Mutating a minibinder against serine acetyltransferase

The target was serine acetyltransferase from Pseudomonadota, an enzyme of cysteine biosynthesis. The site lay on its N-terminal helices and nearby loops, where hydrophobic side chains mingle with arginines.

Target sequence: MSFIALRRGVWRYNMPRILHITRTLLIGRASARISLLVTLMQEARRRRYSLLARWCASRLERYGNYISPHAKIGRRLKLPHPTSIVIGEGVIIGDDVTIYQNVTLGGRVLGDWKKGNYPEIAENTVIFAGAVIVGKVRIGRNCVVGANSVVTANIPDNATAVGAPARIIKIKAEAQKET

Starting binder, 67 residues in three helices: DDDDDDDDEDLVREAFEAIDALGEENGVSDPDERLELMLKYAAASSGSSGENADELWRRVFEIIQSR

Predicted starting complex, target first:
């Protein structure tokens, strides 16, 4: 009796949360579903739920987004227009990053996947539509990567980079938190 | 952007914690088997929070089976 009651009690407490996840995935807005799928995929990967992680990746592909379950993506990833986004398996993304549509984060040359040459994006960085960030590069925290930019070199913290090839057009002073 | 906040990460973490606790209580250590256990338990728990819960789980099973 006690084992059965305990399992039912714990399950009833968490059932609404699991139902909310399920409802969002089935009938939620596309942006909400895609954001939840990324979060679900990352947690499933961390807990070694490999079938679920692969399922999430497959669902993301149906929305035109190729996001590897092996990419390491931080909290609160924002995808305002989640379509045609590519995130390769070795990519590392920090917390509070925003990625617009048609962005590619991946290897620069054939064979980079064997060498682990993938971008790292630090927290609070915004990557505007169509940007291509490839190879073993680090984009610092609080950066802005302009639309359709091609980044193949490191970008320091607090920088704005634009163009193809990308050039740094300004660097904001650290700790500017006026709002 | 009102749909991509801290609540989603917490929600997902809490769901997995429950699934892992269920697995531990039943002597199941393999994550994929824990997921199967969760699905069976959800089906067996039908009706406890209302008929809408049962319908959602039925649709989830159908989608997973068809894919």
């Amino acid at each position: 009796m006690s084992f059965i009651a305990l399992r039912r009690g714990v399950w009833r407490y968490n059932m609404p949360r699991i139902l909310h996840i399920t409802r969002t995935l089935l009938i939620g807005r596309a942006s909400a579903r895609i954001s939840l799928l990324v979060t679900l995929m990352q947690e499933a990967r961390r807990r070694r739920y490999s079938l679920l992680a692969r399922w999430c990746a497959s669902r993301l592909e149906r929305y035109g987004n190729y996001i590897s379950p092996h990419a390491k993506i931080g909290r609160r990833l924002k995808l305002p227009h989640p379509t045609s986004i590519v995130i390769g398996e070795g990519v590392i993304i920090g917390d509070d990053v925003t990625i617009y549509q048609n962005v590619t984060l991946g290897g620069r040359v054939l064979g980079d996947w064997k060498k682990g040459n993938y971008p790292e994006i630090a927290e609070n960085t915004v990557i505007f539509a169509g940007a291509v960030i490839v190879g073993k590069v680090r984009i610092g925290r609080n950066c802005v990567v302009g639309a359709n930019s091609v980044v193949t070199a490191n970008i320091p913290d607090n920088a704005t980079a634009v163009g193809a090839p990308a050039r740094i057009i300004k660097i904001k002073a650290e700790a500017q938190k006026e709002t | 952007d009102d749909d991509d906040d801290d609540d989603d990460e917490d929600l997902v973490r809490e769901a997995f914690e429950a699934i892992d606790a269920l697995g531990e209580e039943n002597g199941v250590s393999d994550p994929d088997e824990r997921l199967e256990l969760m699905l069976k338990y959800a089906a067996a728990s039908s009706g406890s929070s209302g008929e809408n819960a049962d319908e959602l789980w039925r649709r989830v099973f159908e989608i997973i089976q068809s894919r």

All structures and mutational effects here were computed rather than measured. Each round mutated the best binder so far, the incumbent, and was judged against it.

Round 1. D2Y/V12D/P31F/W57I altered free D2 and three interface residues: V12 packed on target T39, L40 and E43, P31 on target R48 and Y49, and W57 on target M15, I18 and L19. The change sharply decreased predicted affinity, and no reliable pose emerged. Placing aspartate beside target L40 and E43 was one plausible cause.

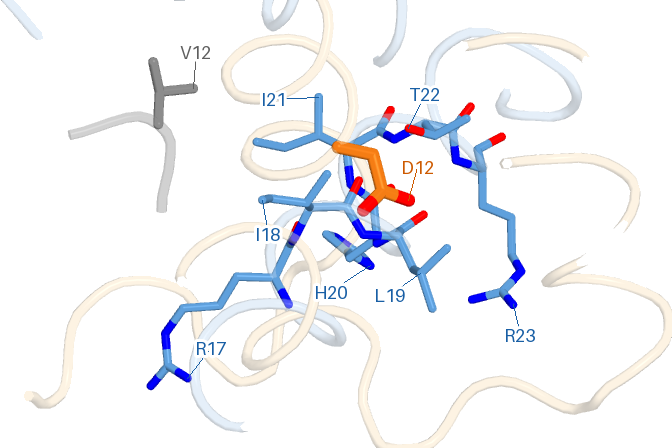
V12D overlaid on the earlier pose with target R17 to R23, the old side chain gray, the new orange and target residues blue. Only one of the repeated predictions is pictured each time, with dashes for its possible hydrogen bonds; the text goes by what most predictions agree on, which may be fewer bonds.

Round 2. D3W/F16K/A42F/R67T replaced F16, nestled among target L40, E43, A44, R47, Y49 and L52. D3 was free, A42 grazed target W11 and M15, and R67 lay near target R59 and R62. The result was a much weaker predicted binder, without a dependable pose. Lysine probably suited F16's largely hydrophobic pocket poorly.

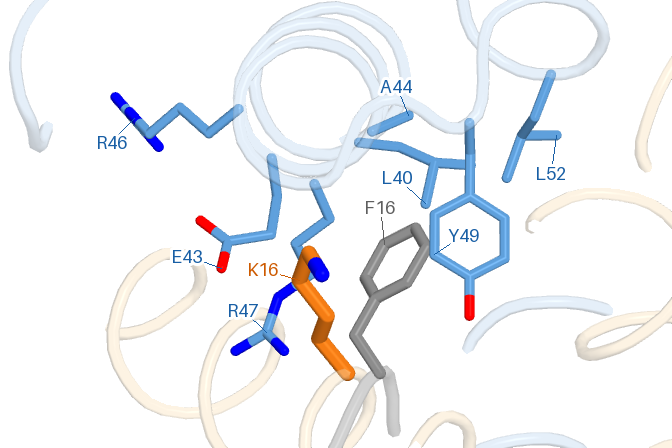
F16K overlaid on the earlier pose, with target L40, E43, A44, R47, Y49 and L52.

Round 3. D6Y/S48E changed two loop residues: D6, salt-bridged to target R75 and R76, and S48, which had no steady partner. Predicted binding stayed level, and the incumbent remained. Y6 only brushed target H20 and E48 stayed free, but binder D7 now paired with target R75, perhaps compensating.

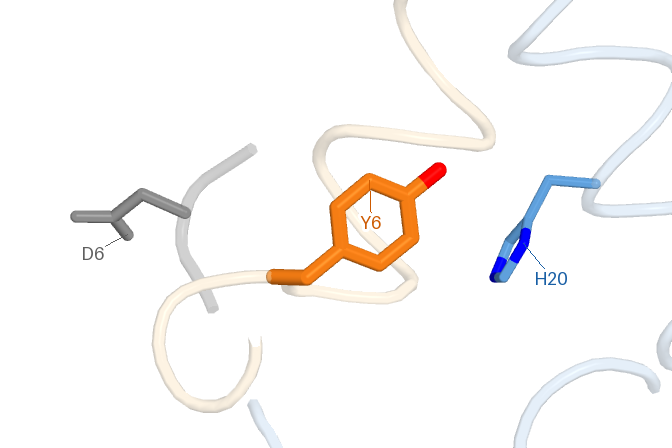
D6Y near target H20, with the old binder overlaid on the new pose.

Round 4. S45Q/I64F replaced S45, which skimmed target W11 and M15, and I64, which had no lasting contact. The pair improved predicted binding and became the incumbent. Q45 only grazed target W11, whereas F64 packed on target L52 and W55, suggesting that the larger ring reached unused hydrophobic surface.

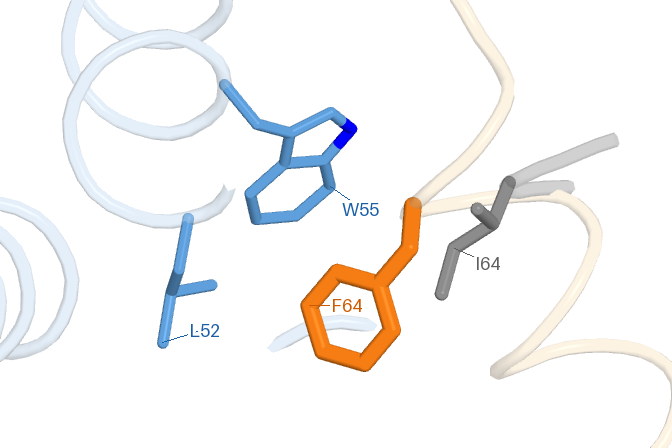
I64F with target L52 and W55.

Round 5. V60L/R67Q changed V60, just within reach of target T22, and R67, which brushed target S58 and R62. The binder was predicted to bind no differently, so neither was kept. L60 packed on target T22 and Q67 on target W55, yet these contacts brought no evident gain.

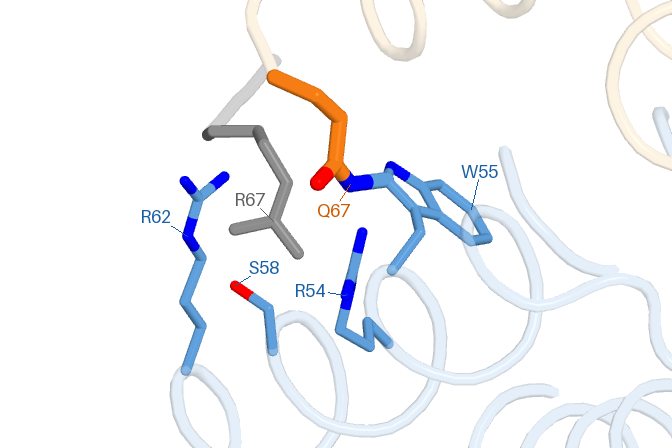
R67Q with target R54, W55, S58 and R62.

Round 6. D3F/D6Y/D7E/V60L changed D3 and D6, both free in the incumbent, D7, salt-bridged to target R76, and V60, grazing target T22. Predicted affinity increased, and all four were carried forward. F3 packed on target P16, R17 and H20, E7 bridged target R75 and R76, Y6 brushed target R17, and L60 met target T22. The new ring and longer acid may have anchored the binder's N-terminal loop.

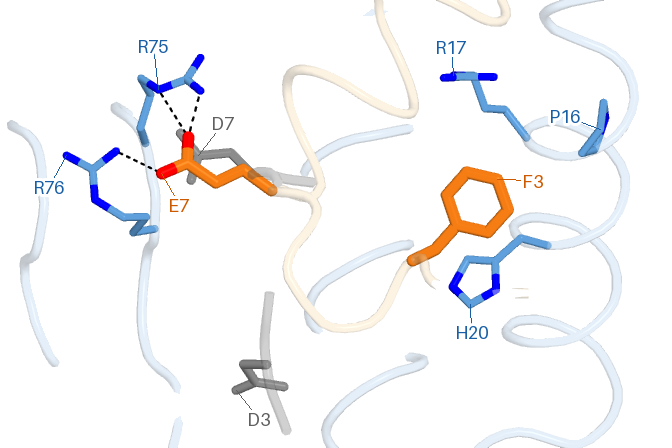
D7E and D3F with target P16, R17, H20, R75 and R76.

Round 7. E7K/E14L removed two acids: E7 paired with target R75 and R76, and E14 with target R17. The variant came out a weaker predicted binder. K7 still touched target R76, and L14 target R17, but the salt bridges were gone. Packing apparently could not replace complementary charge.

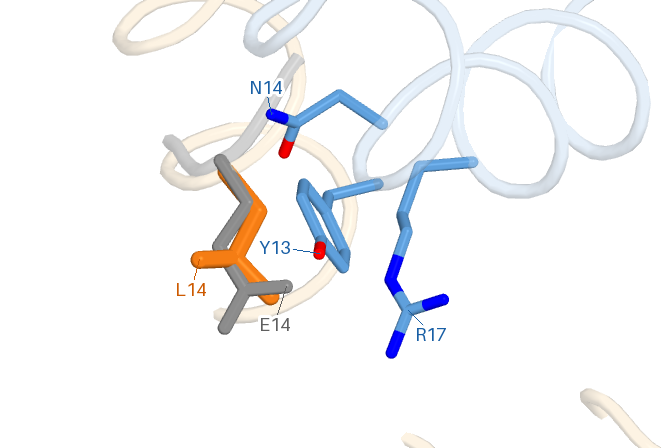
E14L with target Y13, N14 and R17.

Round 8. F3E/R34F/M38F/W57F altered F3 (on target P16, R17 and H20), R34 (on target Y49), M38 (on target W11 and I18) and W57 (on target M15, I18 and L19). Predicted binding went steeply downward. F38 and F57 kept their partners, but F34 shifted to target I4, E3 made no steady contact, and binder E7 lost target R76. A loosened N-terminal loop may have contributed.

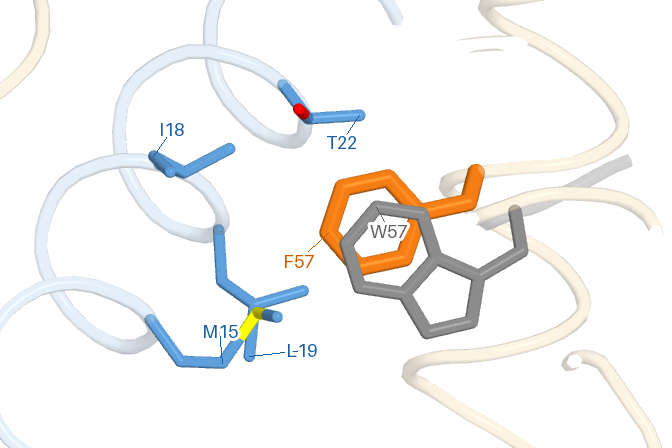
W57F with target M15, I18, L19 and T22.

Round 9. F3D/I19M/M38F/K40E changed F3 and M38 from those same settings, plus I19, on target Y49, and free K40. The set weakened predicted binding. M19 and F38 retained their partners and E40 stayed free, while D3 held nothing and binder F16 lost target L40. Removing the ring at position 3 was again a suspect.

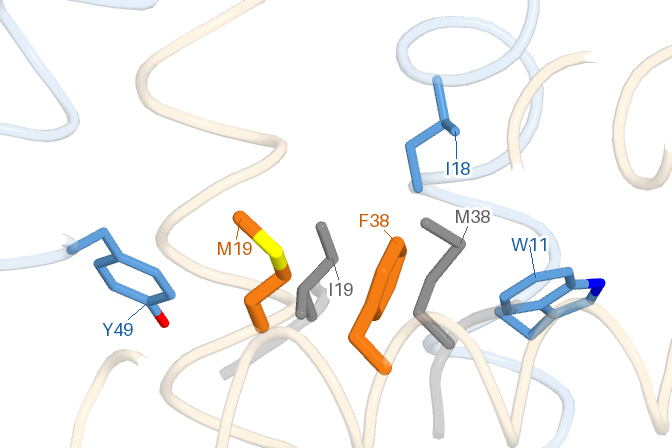
M38F and I19M with target W11, I18 and Y49.

Round 10. F16K/R67L replaced F16, in its pocket between target L40 and Y49, and the now unengaged R67. The binder was predicted to bind far worse, and no trustworthy pose formed. As in round 2, burying lysine in place of the ring was the likeliest cause.

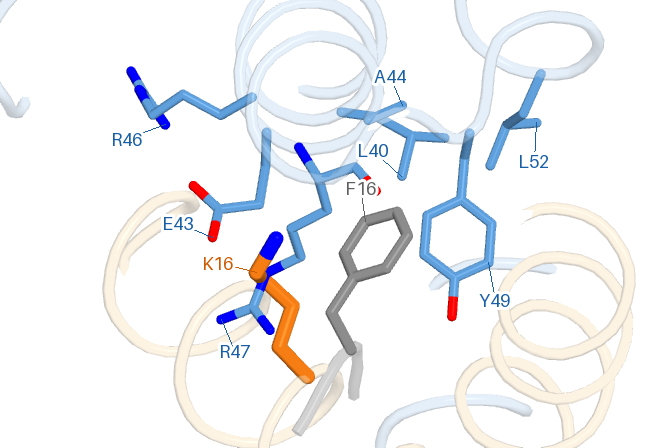
F16K overlaid on the earlier pose, with target L40, E43, A44, R47, Y49 and L52.

Round 11. M38F alone replaced the methionine lying on target W11 and I18. It left predicted affinity essentially unaltered and was not kept. F38 touched the same residues, so the losses in rounds 8 and 9 probably required the accompanying mutations.

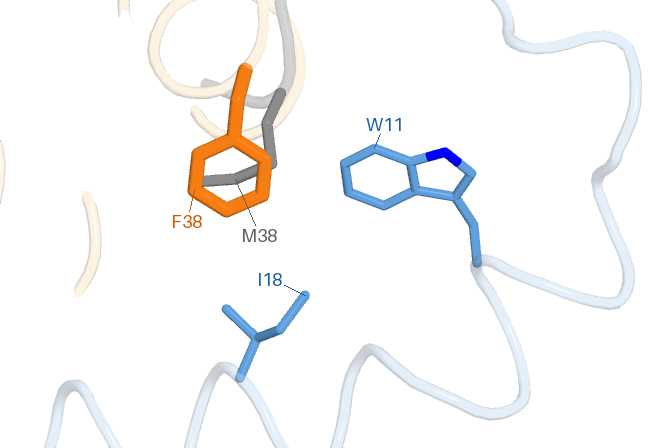
M38F with target W11 and I18.

Round 12. Y6W/D10E/E17Y/A18T changed Y6 and E17, which grazed target R17 and R47 respectively, D10, salt-bridged to target R75, and A18, on target N14. The variant was expected to bind much like the incumbent, which stayed. W6 packed on target R17, Y17 on target V10, and T18 on target W11 and I18, also hydrogen-bonding to target N14. Lost salt bridges at binder positions 10 and 14 may have offset these gains.

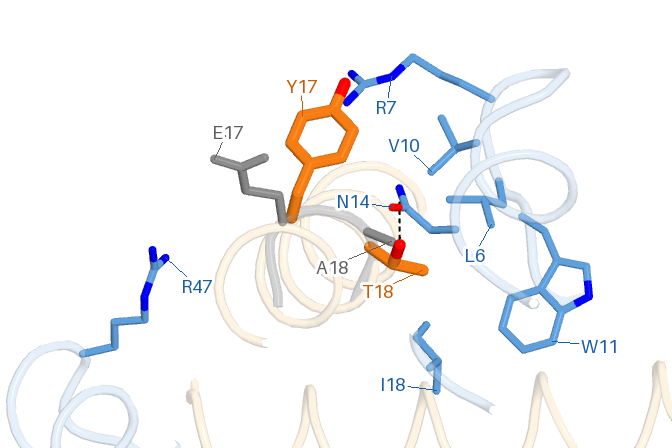
A18T and E17Y with target V10, W11, N14, I18 and R47.

Round 13. W57F/R67Q replaced W57, on target M15, I18 and L19, and R67, which lacked a partner. Predicted binding moved upward, making this the incumbent. F57 added target T22, Q67 and binder F64 met target W55, and binder L60 reached target L26. The smaller ring may have let the third helix settle closer, though both mutations had appeared before in sets that brought no gain.

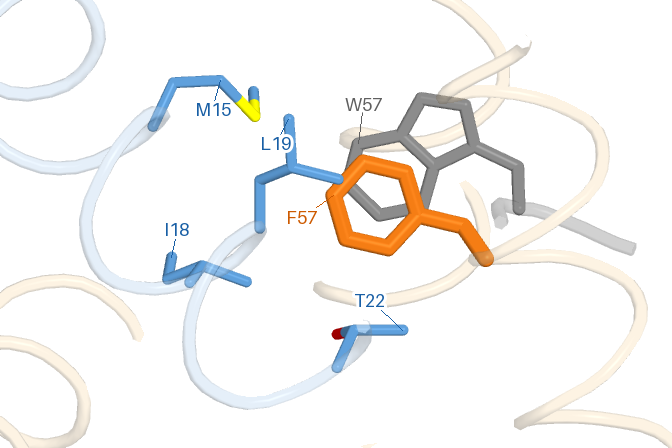
W57F with target M15, I18, L19 and T22.

Round 14. L35V shortened a second-helix side chain that packed on target Y49 and L52. It improved predicted binding and was kept. V35 retained only target Y49, while binder E14 gained a hydrogen bond to target Y13. The binder may have reseated slightly, as the local contacts did not explain the gain.

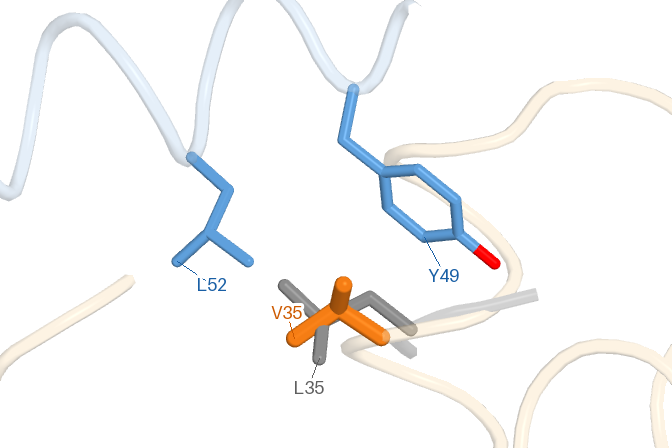
L35V with target Y49 and L52.

Round 15. F3T/D10K/L22T/Y41R changed F3 (on target P16, R17 and H20), D10 (paired with target R75), L22 (on target L6) and Y41 (on target F3, A5, L6 and W11, with a hydrogen bond to the L6 backbone). The binder was predicted to bind worse. T3 and K10 had no steady partners, T22 and R41 touched only target W11, and binder E7 lost its salt bridges. Weakened aromatic packing and charge pairing could both have mattered.

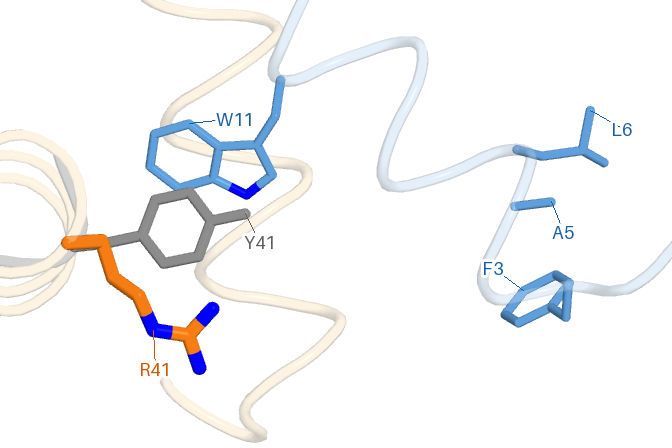
Y41R with target F3, A5, L6 and W11.

Round 16. A42Y/I63L changed A42, against target W11, and I63, against target W55. Predicted affinity decreased. Y42 added target I18 and L63 added target R59, but binder N26, L37 and Y41 lost contacts with target F3 and I4. The bulky tyrosine may have displaced the target's N-terminal segment.

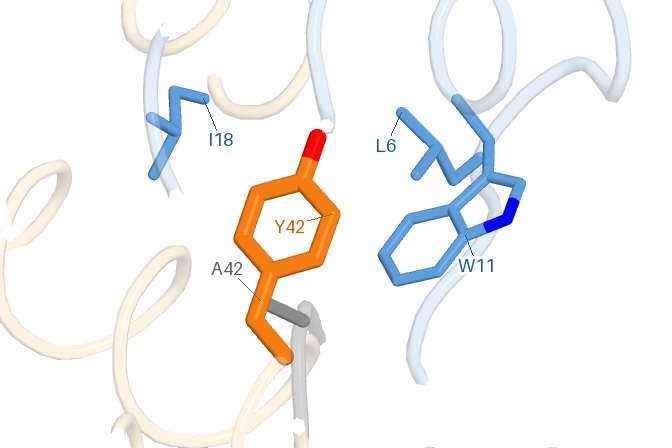
A42Y with target L6, W11 and I18.

Round 17. M38F/A42Y replaced M38, on target I18, and A42, on target W11. This gave a much weaker predicted binder. F38 stayed on target I18 and Y42 spread over target W11, M15 and I18, while binder L11 lost target H20 and binder E14 lost target Y13. Two rings a helical turn apart probably overcrowded the interface.

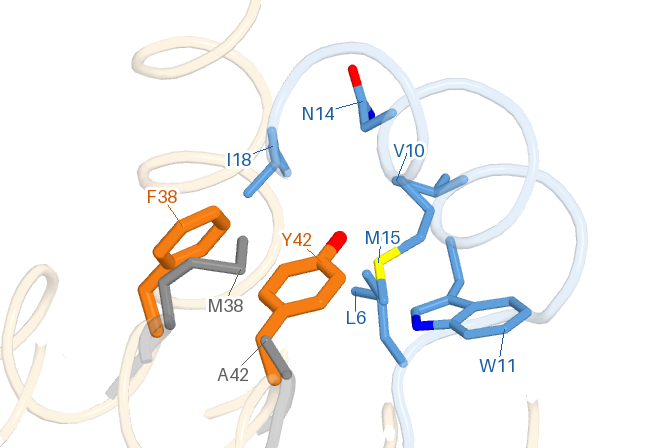
A42Y and M38F with target W11, N14, M15 and I18.

The best design was the incumbent from round 14, carrying D3F/D6Y/D7E/L35V/S45Q/W57F/V60L/I64F/R67Q. Its modelled interface was confident, and it was predicted to bind far better than the start.

Final sequence: DDFDDYEDEDLVREAFEAIDALGEENGVSDPDERVELMLKYAAAQSGSSGENADELFRRLFEIFQSQ

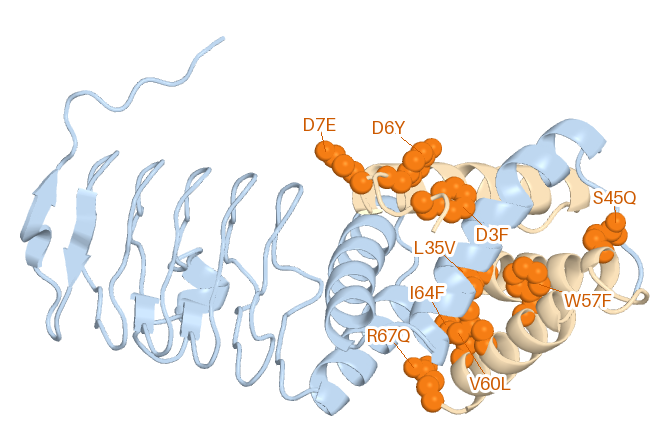
The final complex, target pale blue and binder pale orange, with side chains that differ from the start as orange spheres.

The predictions favored a hydrophobic center on the binder's first helix, with F16 in the pocket around target L40, Y49 and L52, and V12 beside it. They favored aromatic rings at binder position 3, on target P16, R17 and H20, and at 41, on the target's N-terminal segment. Binder acids at 7, 10 and 14 complemented target R76, R75 and R17. On the third helix, hydrophobic F57, L60 and F64 covered the target surface from I18 to L26 and around W55. Most of these preferences were inferred from grouped mutations, and only the benefit of valine over leucine at 35 was isolated.

The predictions argued against charge at binder positions 12 and 16, losing the ring at 3, lysines facing target arginines, and a ring in place of small A42, especially beside another at 38.